A nanobody against a bacterial thioredoxin family protein

The surface we are looking at is made largely of loops, with helices and strands around them. It offers an exposed tryptophan, some neighbouring hydrophobic side chains, a stretch of accessible backbone, and a polar rim of glutamines and arginines. It belongs to a bacterial protein of the thioredoxin family, and our binder is a nanobody of 125 residues. All the structures and binding effects here come from computation, and none has been measured.

The target sequence: MALLESAPHAEDFLAPDFRLRDVIWDRDVSRDEVAGPHGMLVMFMCNHCPYVQRILDGIVAVGRDYQQSGVGIVAINPNDPAVVPEDSPERMRQLAHEKRFTFPYLFDPSQDTARAYGAVCTPEFMLFDRDLRLVWHGQFDDARPGNDRPVTGRDLRAALDALCLNRPIPEPPARSVGCSIKWRPA

The starting nanobody: DVQLVESGGGLVQPGGSLRLSCAASGRTFSINTMGWFRQAPGKEREFVVAINRFGGTNDAVSLEGRFTISRDNAKNTVYLQINSLRPEDTAVYYCASTLDYVLLTDGDAEYIDYWGQGTLVTVSS

This is the structural model for those sequences.
Amino acid sequence: MALLESAPHAEDFLAPDFRLRDVIWDRDVSRDEVAGPHGMLVMFMCNHCPYVQRILDGIVAVGRDYQQSGVGIVAINPNDPAVVPEDSPERMRQLAHEKRFTFPYLFDPSQDTARAYGAVCTPEFMLFDRDLRLVWHGQFDDARPGNDRPVTGRDLRAALDALCLNRPIPEPPARSVGCSIKWRPA
Amino acid sequence: DVQLVESGGGLVQPGGSLRLSCAASGRTFSINTMGWFRQAPGKEREFVVAINRFGGTNDAVSLEGRFTISRDNAKNTVYLQINSLRPEDTAVYYCASTLDYVLLTDGDAEYIDYWGQGTLVTVSS
């Protein structure tokens, strides 16, 4: 398991289009269907990664708390299930059911969406404004496997609140850290 | 707070059709998963159909596609079209709403946040 920090984006990065299979309802969901009047939160996450597992209840709490915020929320699993069977669409659906996700959980089998977004690890959190411009790309909070820090979503919530209130979005304290995306063999 | 009010129930003949409506109050309608459950006398409440905020639908396989759900977000209303009515379709039909993004199936009544009062459909012999 390799740990990576999220990568920076060019200025004026626009949310790439997508149309991906939602494993929960077994139908395609597009970027434009997800995007809300205040913007869009794209979360790259997976089932197997200890860094995702550590904060997963916090992610679910953010999804529930911001469901009516006007920010559309989506999770995308970029991992190849041939490499990591726990990240199969069936296992994704089971997790979303057990945790009661309030957002779609999309499977990226070609991995083209993950590449277009510049995602390198799970978890990653990318917040886009109403014009689909990237406005924040940082860590969820400072909870990690192996520390005792509370899972609060402090840093993501501060960004979401600022976006919803049309206030300057604070600089994330750190980039997201997580498990490297499990790319399909060349 | 969400209130759900069903209408359109009544007495119908076998082979007939019926359209139920569910008017929802509250600002969350457009993001909620909406559904219909039914309960025959002495039976547990069972799943009929559901629709998510993106228009994706799911229905109980045992109902053989005779039940179709639709939603009108401008009117905060969901509809249930019931075709080819049979005597075993006699039940109280409940509109249901959840904030969860769950695929509703049989046994998923626990995921429902808000229930309507129900509307009775009786299919005569």

Residues are numbered sequentially along each chain, with no antibody numbering scheme. At the start, CDR1 lies against target Q67 and Q68, CDR2 reaches target W25 and the area around V29, E33 and V34, and CDR3 spans target D22 to W25 and R100 to P104. Every substitution is in the binder, and each mutant is compared with the parent sequence, meaning the best design so far.

We begin in CDR2 with N52→V and G56→L. N52 rests on target W25, while G56 only grazes target W25 and R27. The result is a large predicted loss. Both new side chains contact W25, and the leucine also reaches R27, but CDR1 loses packing against the target glutamines. Added bulk may shift the whole binder, though we cannot say which substitution is responsible.

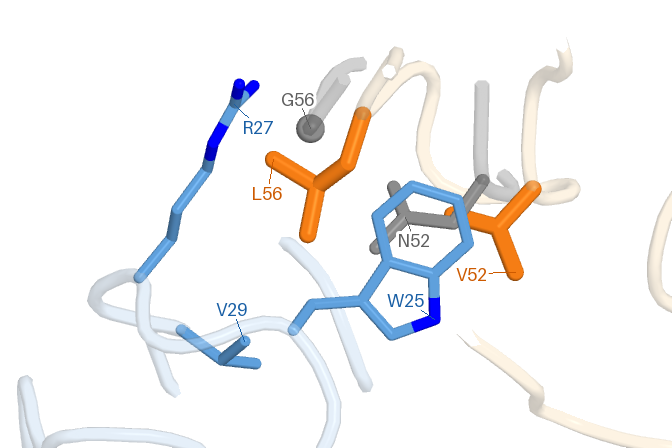
N52→V and G56→L near target W25, R27 and V29, with old side chains in gray, new ones in orange and target residues in blue. In every panel, a dashed line is a polar contact in that particular model; the description keeps to bonds found in a majority of the models.

Next come R53→N and Y101→F. R53 hydrogen-bonds to the backbone of target T102. Y101 hydrogen-bonds to target D22, pairs its backbone with target F101, and packs among D22, I24, W25 and T102 to P104. Together they give a large predicted loss. The asparagine finds no lasting partner, and the phenylalanine keeps the packing but has no hydroxyl for D22. Two hydrogen bonds disappear, and either could matter.

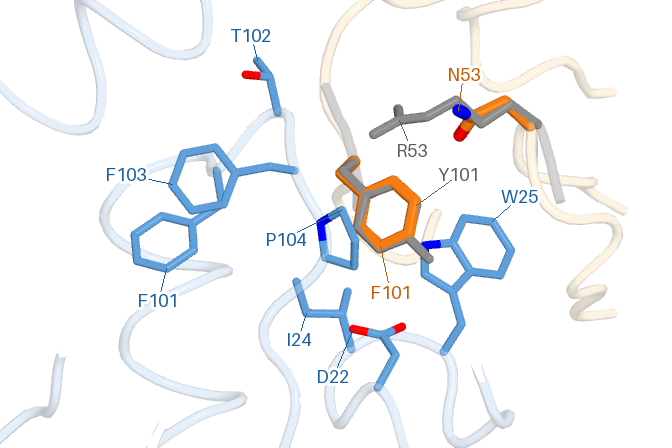
R53→N and Y101→F, with target D22, I24, W25 and F101 to P104.

In CDR1, T28→Y replaces a threonine that leans on target Q68. The prediction is essentially unchanged, and the parent sequence stays. Tyrosine leans on the same glutamine, so the larger ring apparently finds nothing more to hold at this edge.

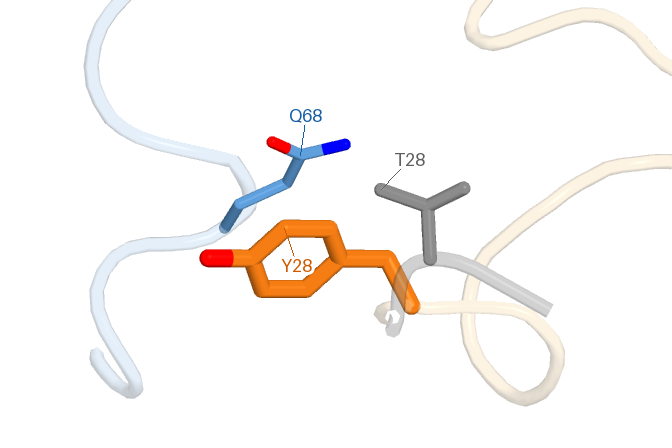
T28→Y beside target Q68.

Now we pair I31→T with D113→F. I31, in CDR1, packs against target Q67 and Q68, and D113, in CDR3, lightly touches target R100. This mutant shows a predicted loss. The threonine scarcely reaches Q68, the phenylalanine has no stable contact, and binder D100 loses its salt bridge to R100. Less packing or the removal of an acid near an arginine could each contribute.

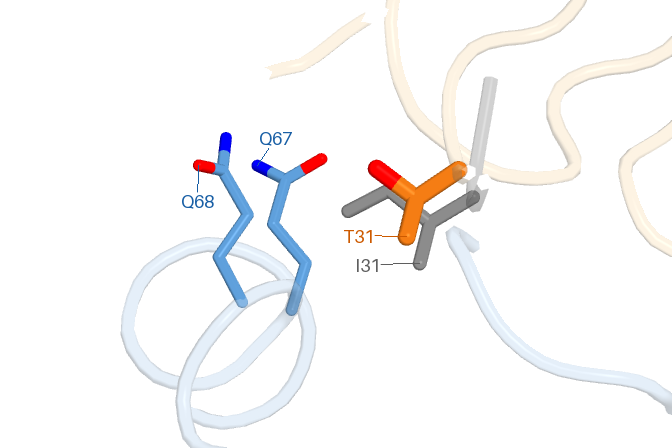
I31→T beside target Q67 and Q68.

Y101→H changes the CDR3 tyrosine that bonds to target D22 and sits among I24, W25 and F101 to P104. Here we get a predicted gain, and this mutant becomes the parent sequence. Histidine keeps the D22 hydrogen bond and most of the packing, while its backbone now bonds to W25 in place of F101. A smaller ring that is still polar seems to suit this recess.

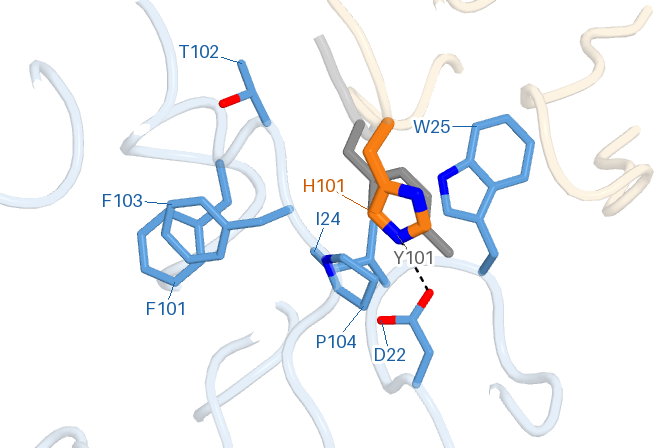
Y101→H among target D22, I24, W25 and F101 to P104.

With histidine in place, T33→L alters a CDR1 residue that lies against target W25. A predicted loss follows. Leucine still touches the tryptophan, and binder D100 trades its contacts with Q67 for salt bridges to R64 and R100. These contacts do not readily explain the outcome.

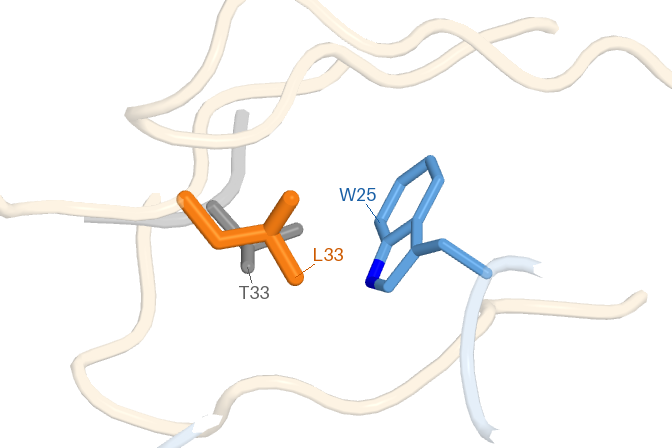
T33→L against target W25.

V102→T puts a hydroxyl in place of a methyl on a CDR3 valine that packs against target R100. The predicted loss is large. Threonine contacts H97 instead, and neighbouring L99 and D100 rearrange. Since the two side chains are nearly the same shape, the likely issue is polarity, with valine better suited to the hydrocarbon stem of the arginine.

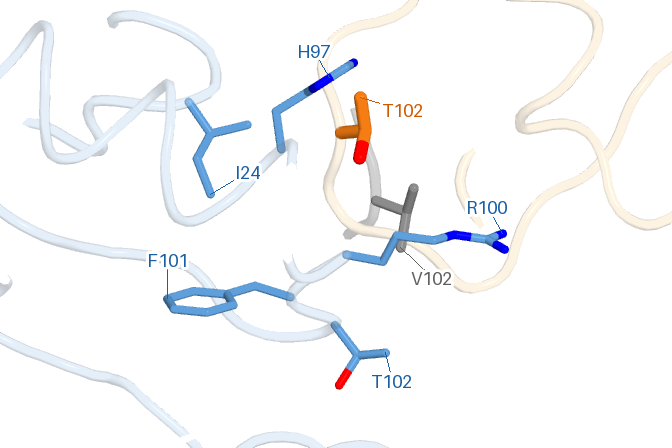
V102→T, with target I24, H97 and R100 to T102.

At the base of CDR2 we have A50→P and I51→V. A50 packs on target W25 in the parent sequence, and I51 just brushes it. The pair brings a predicted loss. Both contacts persist, but binder T28 and I31 lose their packing on the glutamines. Proline may distort the strand, although the valine's part cannot be separated out.

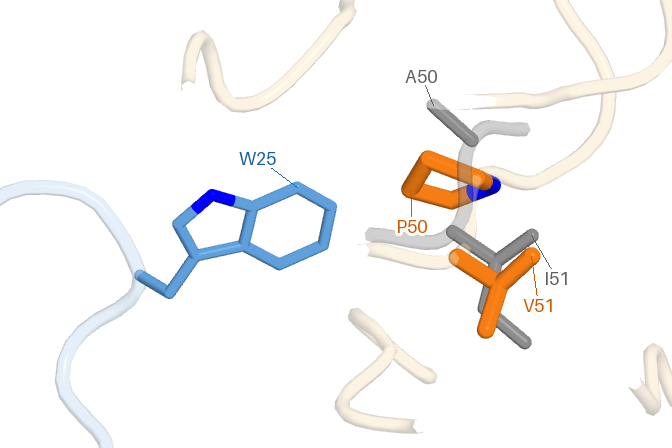
A50→P and I51→V near target W25.

Staying in CDR2, consider N52→Y with F54→N. N52 lies on target W25, while F54 packs against target E33 and P104 and bonds through its backbone to target R27. We see a large predicted loss. The model cannot place the binder reliably, so there are no new contacts to read. Crowding at 52 and the removal of a ring at 54 are both plausible causes.

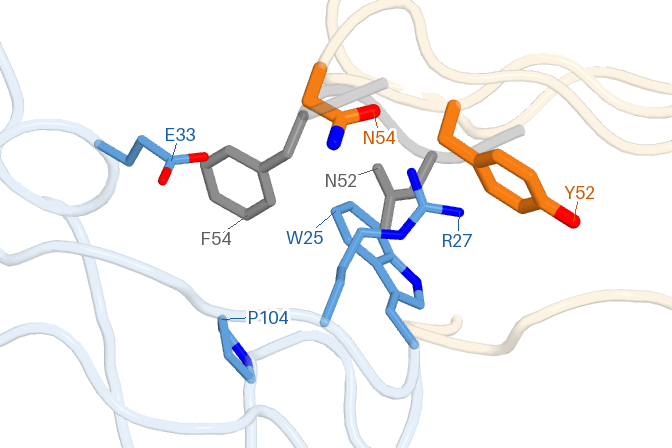
N52→Y and F54→N, with target W25, R27, E33 and P104.

A50→F, on its own, enlarges the alanine that touches target W25. It too produces a large predicted loss. The phenylalanine hardly meets the tryptophan, and CDR1 again shifts along the glutamines. There is probably too little room here for a ring.

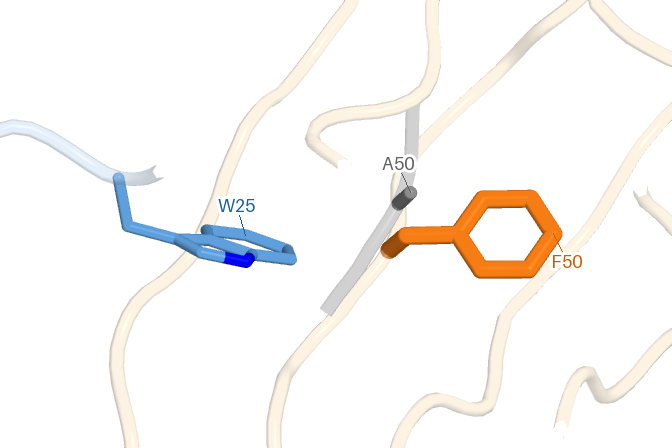
A50→F near target W25.

Then N52→P arrives with L104→S. N52 packs against target W25, which L104 in CDR3 only skims. The outcome is a large predicted loss, and no dependable binding arrangement emerges. Proline could disturb the CDR2 backbone, or serine could remove support for CDR3.

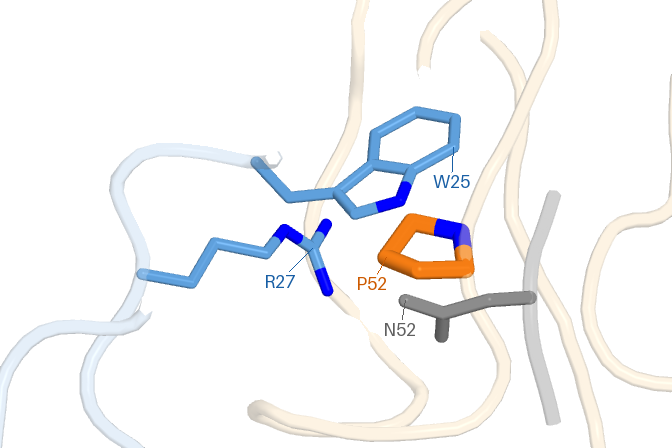
N52→P near target W25 and R27.

D100→F replaces a CDR3 aspartate that, in this parent sequence, packs on target Q67 and bonds to it through the backbone. This is a predicted loss. The ring settles against target R100 and T102, while binder V102 loses its contact with R100. Phenylalanine may displace that valine, and it cannot form the salt bridges that aspartate makes in several other models.

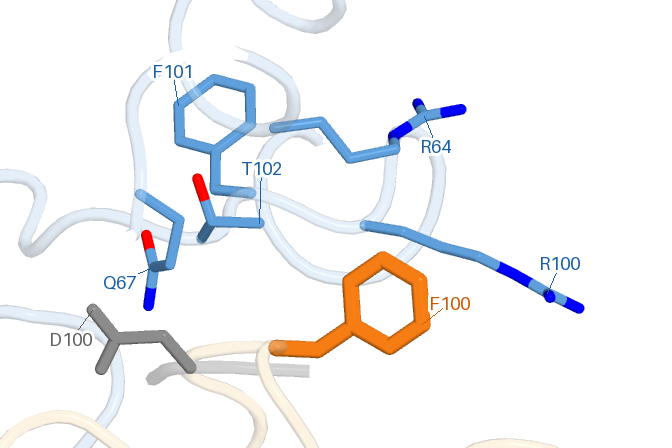
D100→F, with target R64, Q67 and R100 to T102.

Further along CDR3, L103→P changes a leucine resting on target W25. The mutant earns a predicted gain and takes over as the parent sequence. Proline packs on both I24 and W25, and binder D100 forms a salt bridge with R64. The compact ring probably fits this hydrophobic spot while steadying the loop.

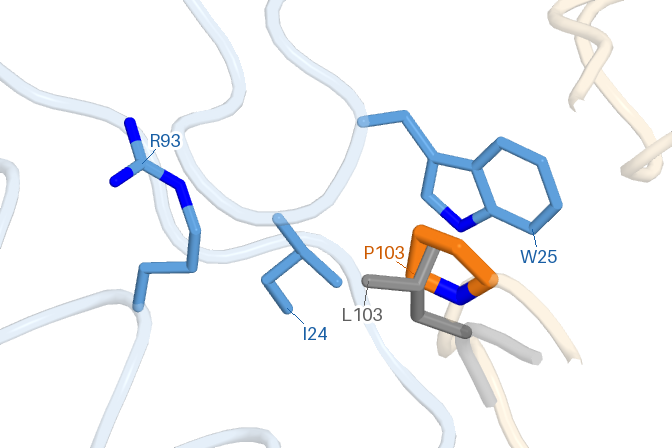
L103→P, with target I24, W25 and R93.

R27→L concerns the binder's own R27, in CDR1, which makes only glancing contact with target Q68. It comes out as a predicted loss. Leucine holds no steady contact with the target. So small a change at the interface explains little, though an exposed position may prefer a charged side chain.

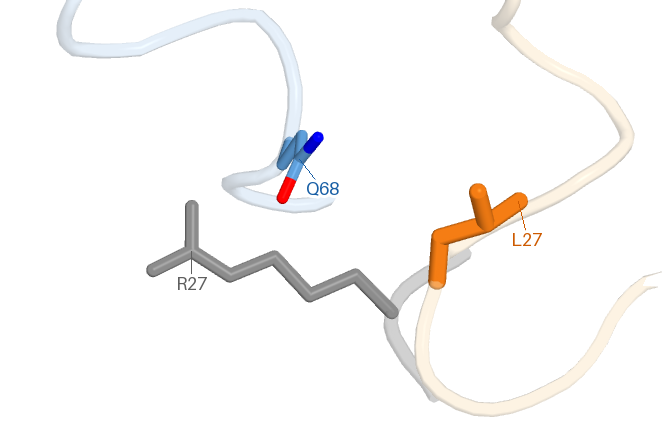
Binder R27→L near target Q68.

I31→T now returns, this time with N32→L. I31 packs on target Q67 and Q68 and has a backbone hydrogen bond to Q67, while N32 barely reaches Q68. The combination yields a predicted gain, and both substitutions enter the parent sequence. Threonine keeps the backbone bond and adds a side-chain bond to Q67, leucine lightly touches both glutamines, and binder T28 gains a backbone bond to Q68. Hydrogen bonding plausibly suits these amides. But I31→T was earlier part of a predicted loss, with another partner and parent, so the credit belongs to the pair.

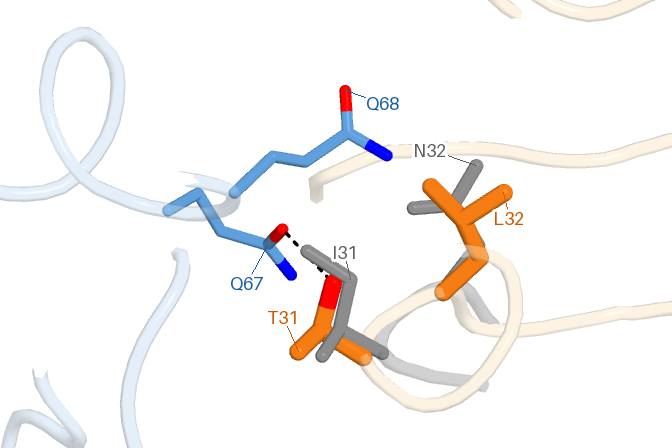
I31→T and N32→L beside target Q67 and Q68.

N52→M changes only the asparagine lying against target W25. The model returns a large predicted loss. Methionine touches W25 and R27, but binder T33 loses W25, P103 loses I24, and L99 loses its bond to Q67. Taken with the valine, tyrosine and proline mutants, this suggests that a compact polar residue at 52 helps the surrounding loops seat properly.

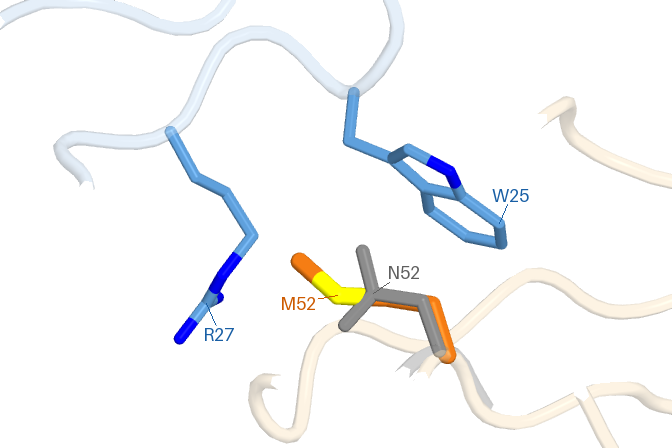
N52→M against target W25 and R27.

H101→N replaces the histidine that bonds to target D22, makes backbone bonds with W25 and F101, and packs on I24, W25 and T102 to P104. The effect is a predicted loss. Asparagine adds hydrogen bonds to W25 and the F103 backbone, but gives up D22 and the packing on I24, W25 and P104. The recess seems to want a ring that can also bond to D22, something tyrosine and histidine offer and phenylalanine and asparagine do not.

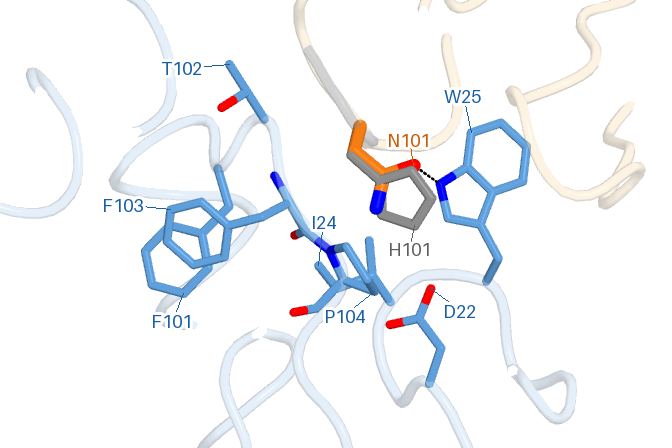
H101→N among target D22, I24, W25 and F101 to P104.

The best design therefore carries I31→T, N32→L, Y101→H and L103→P. Against the starting nanobody it shows a large predicted gain, and its interface is modelled with confidence.

Its sequence: DVQLVESGGGLVQPGGSLRLSCAASGRTFSTLTMGWFRQAPGKEREFVVAINRFGGTNDAVSLEGRFTISRDNAKNTVYLQINSLRPEDTAVYYCASTLDHVPLTDGDAEYIDYWGQGTLVTVSS

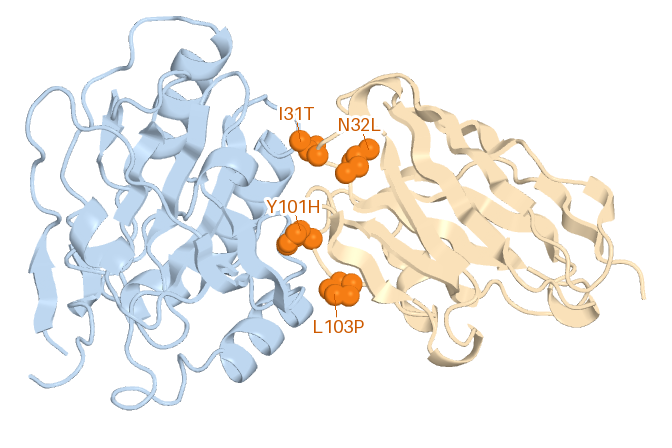
The final complex, with the target in pale blue, the binder in pale orange and the side chains that differ from the start as orange spheres.

So what does this target want? The predictions favor a binder gathered closely around target W25, with compact side chains at binder positions 33, 50 and 52 and proline at 103, which also covers target I24. At 101 they favor a polar ring, best of all histidine among those tried, filling the recess and bonding to target D22. Binder F54 covers target V29, E33, V34 and P104, although its contribution is never tested alone.

Around the rim, the predictions favor nonpolar valine at 102 against target R100, and aspartate at 100 within reach of target R64 and R100, which binder D113 and D108 also pair with in the final model. For target Q67 and Q68, they favor T31 together with L32 in a CDR1 that makes hydrogen bonds, while keeping arginine at binder position 27. They argue against extra bulk around W25, against replacing N52, against a hydroxyl at 102, and against giving up the bond to D22.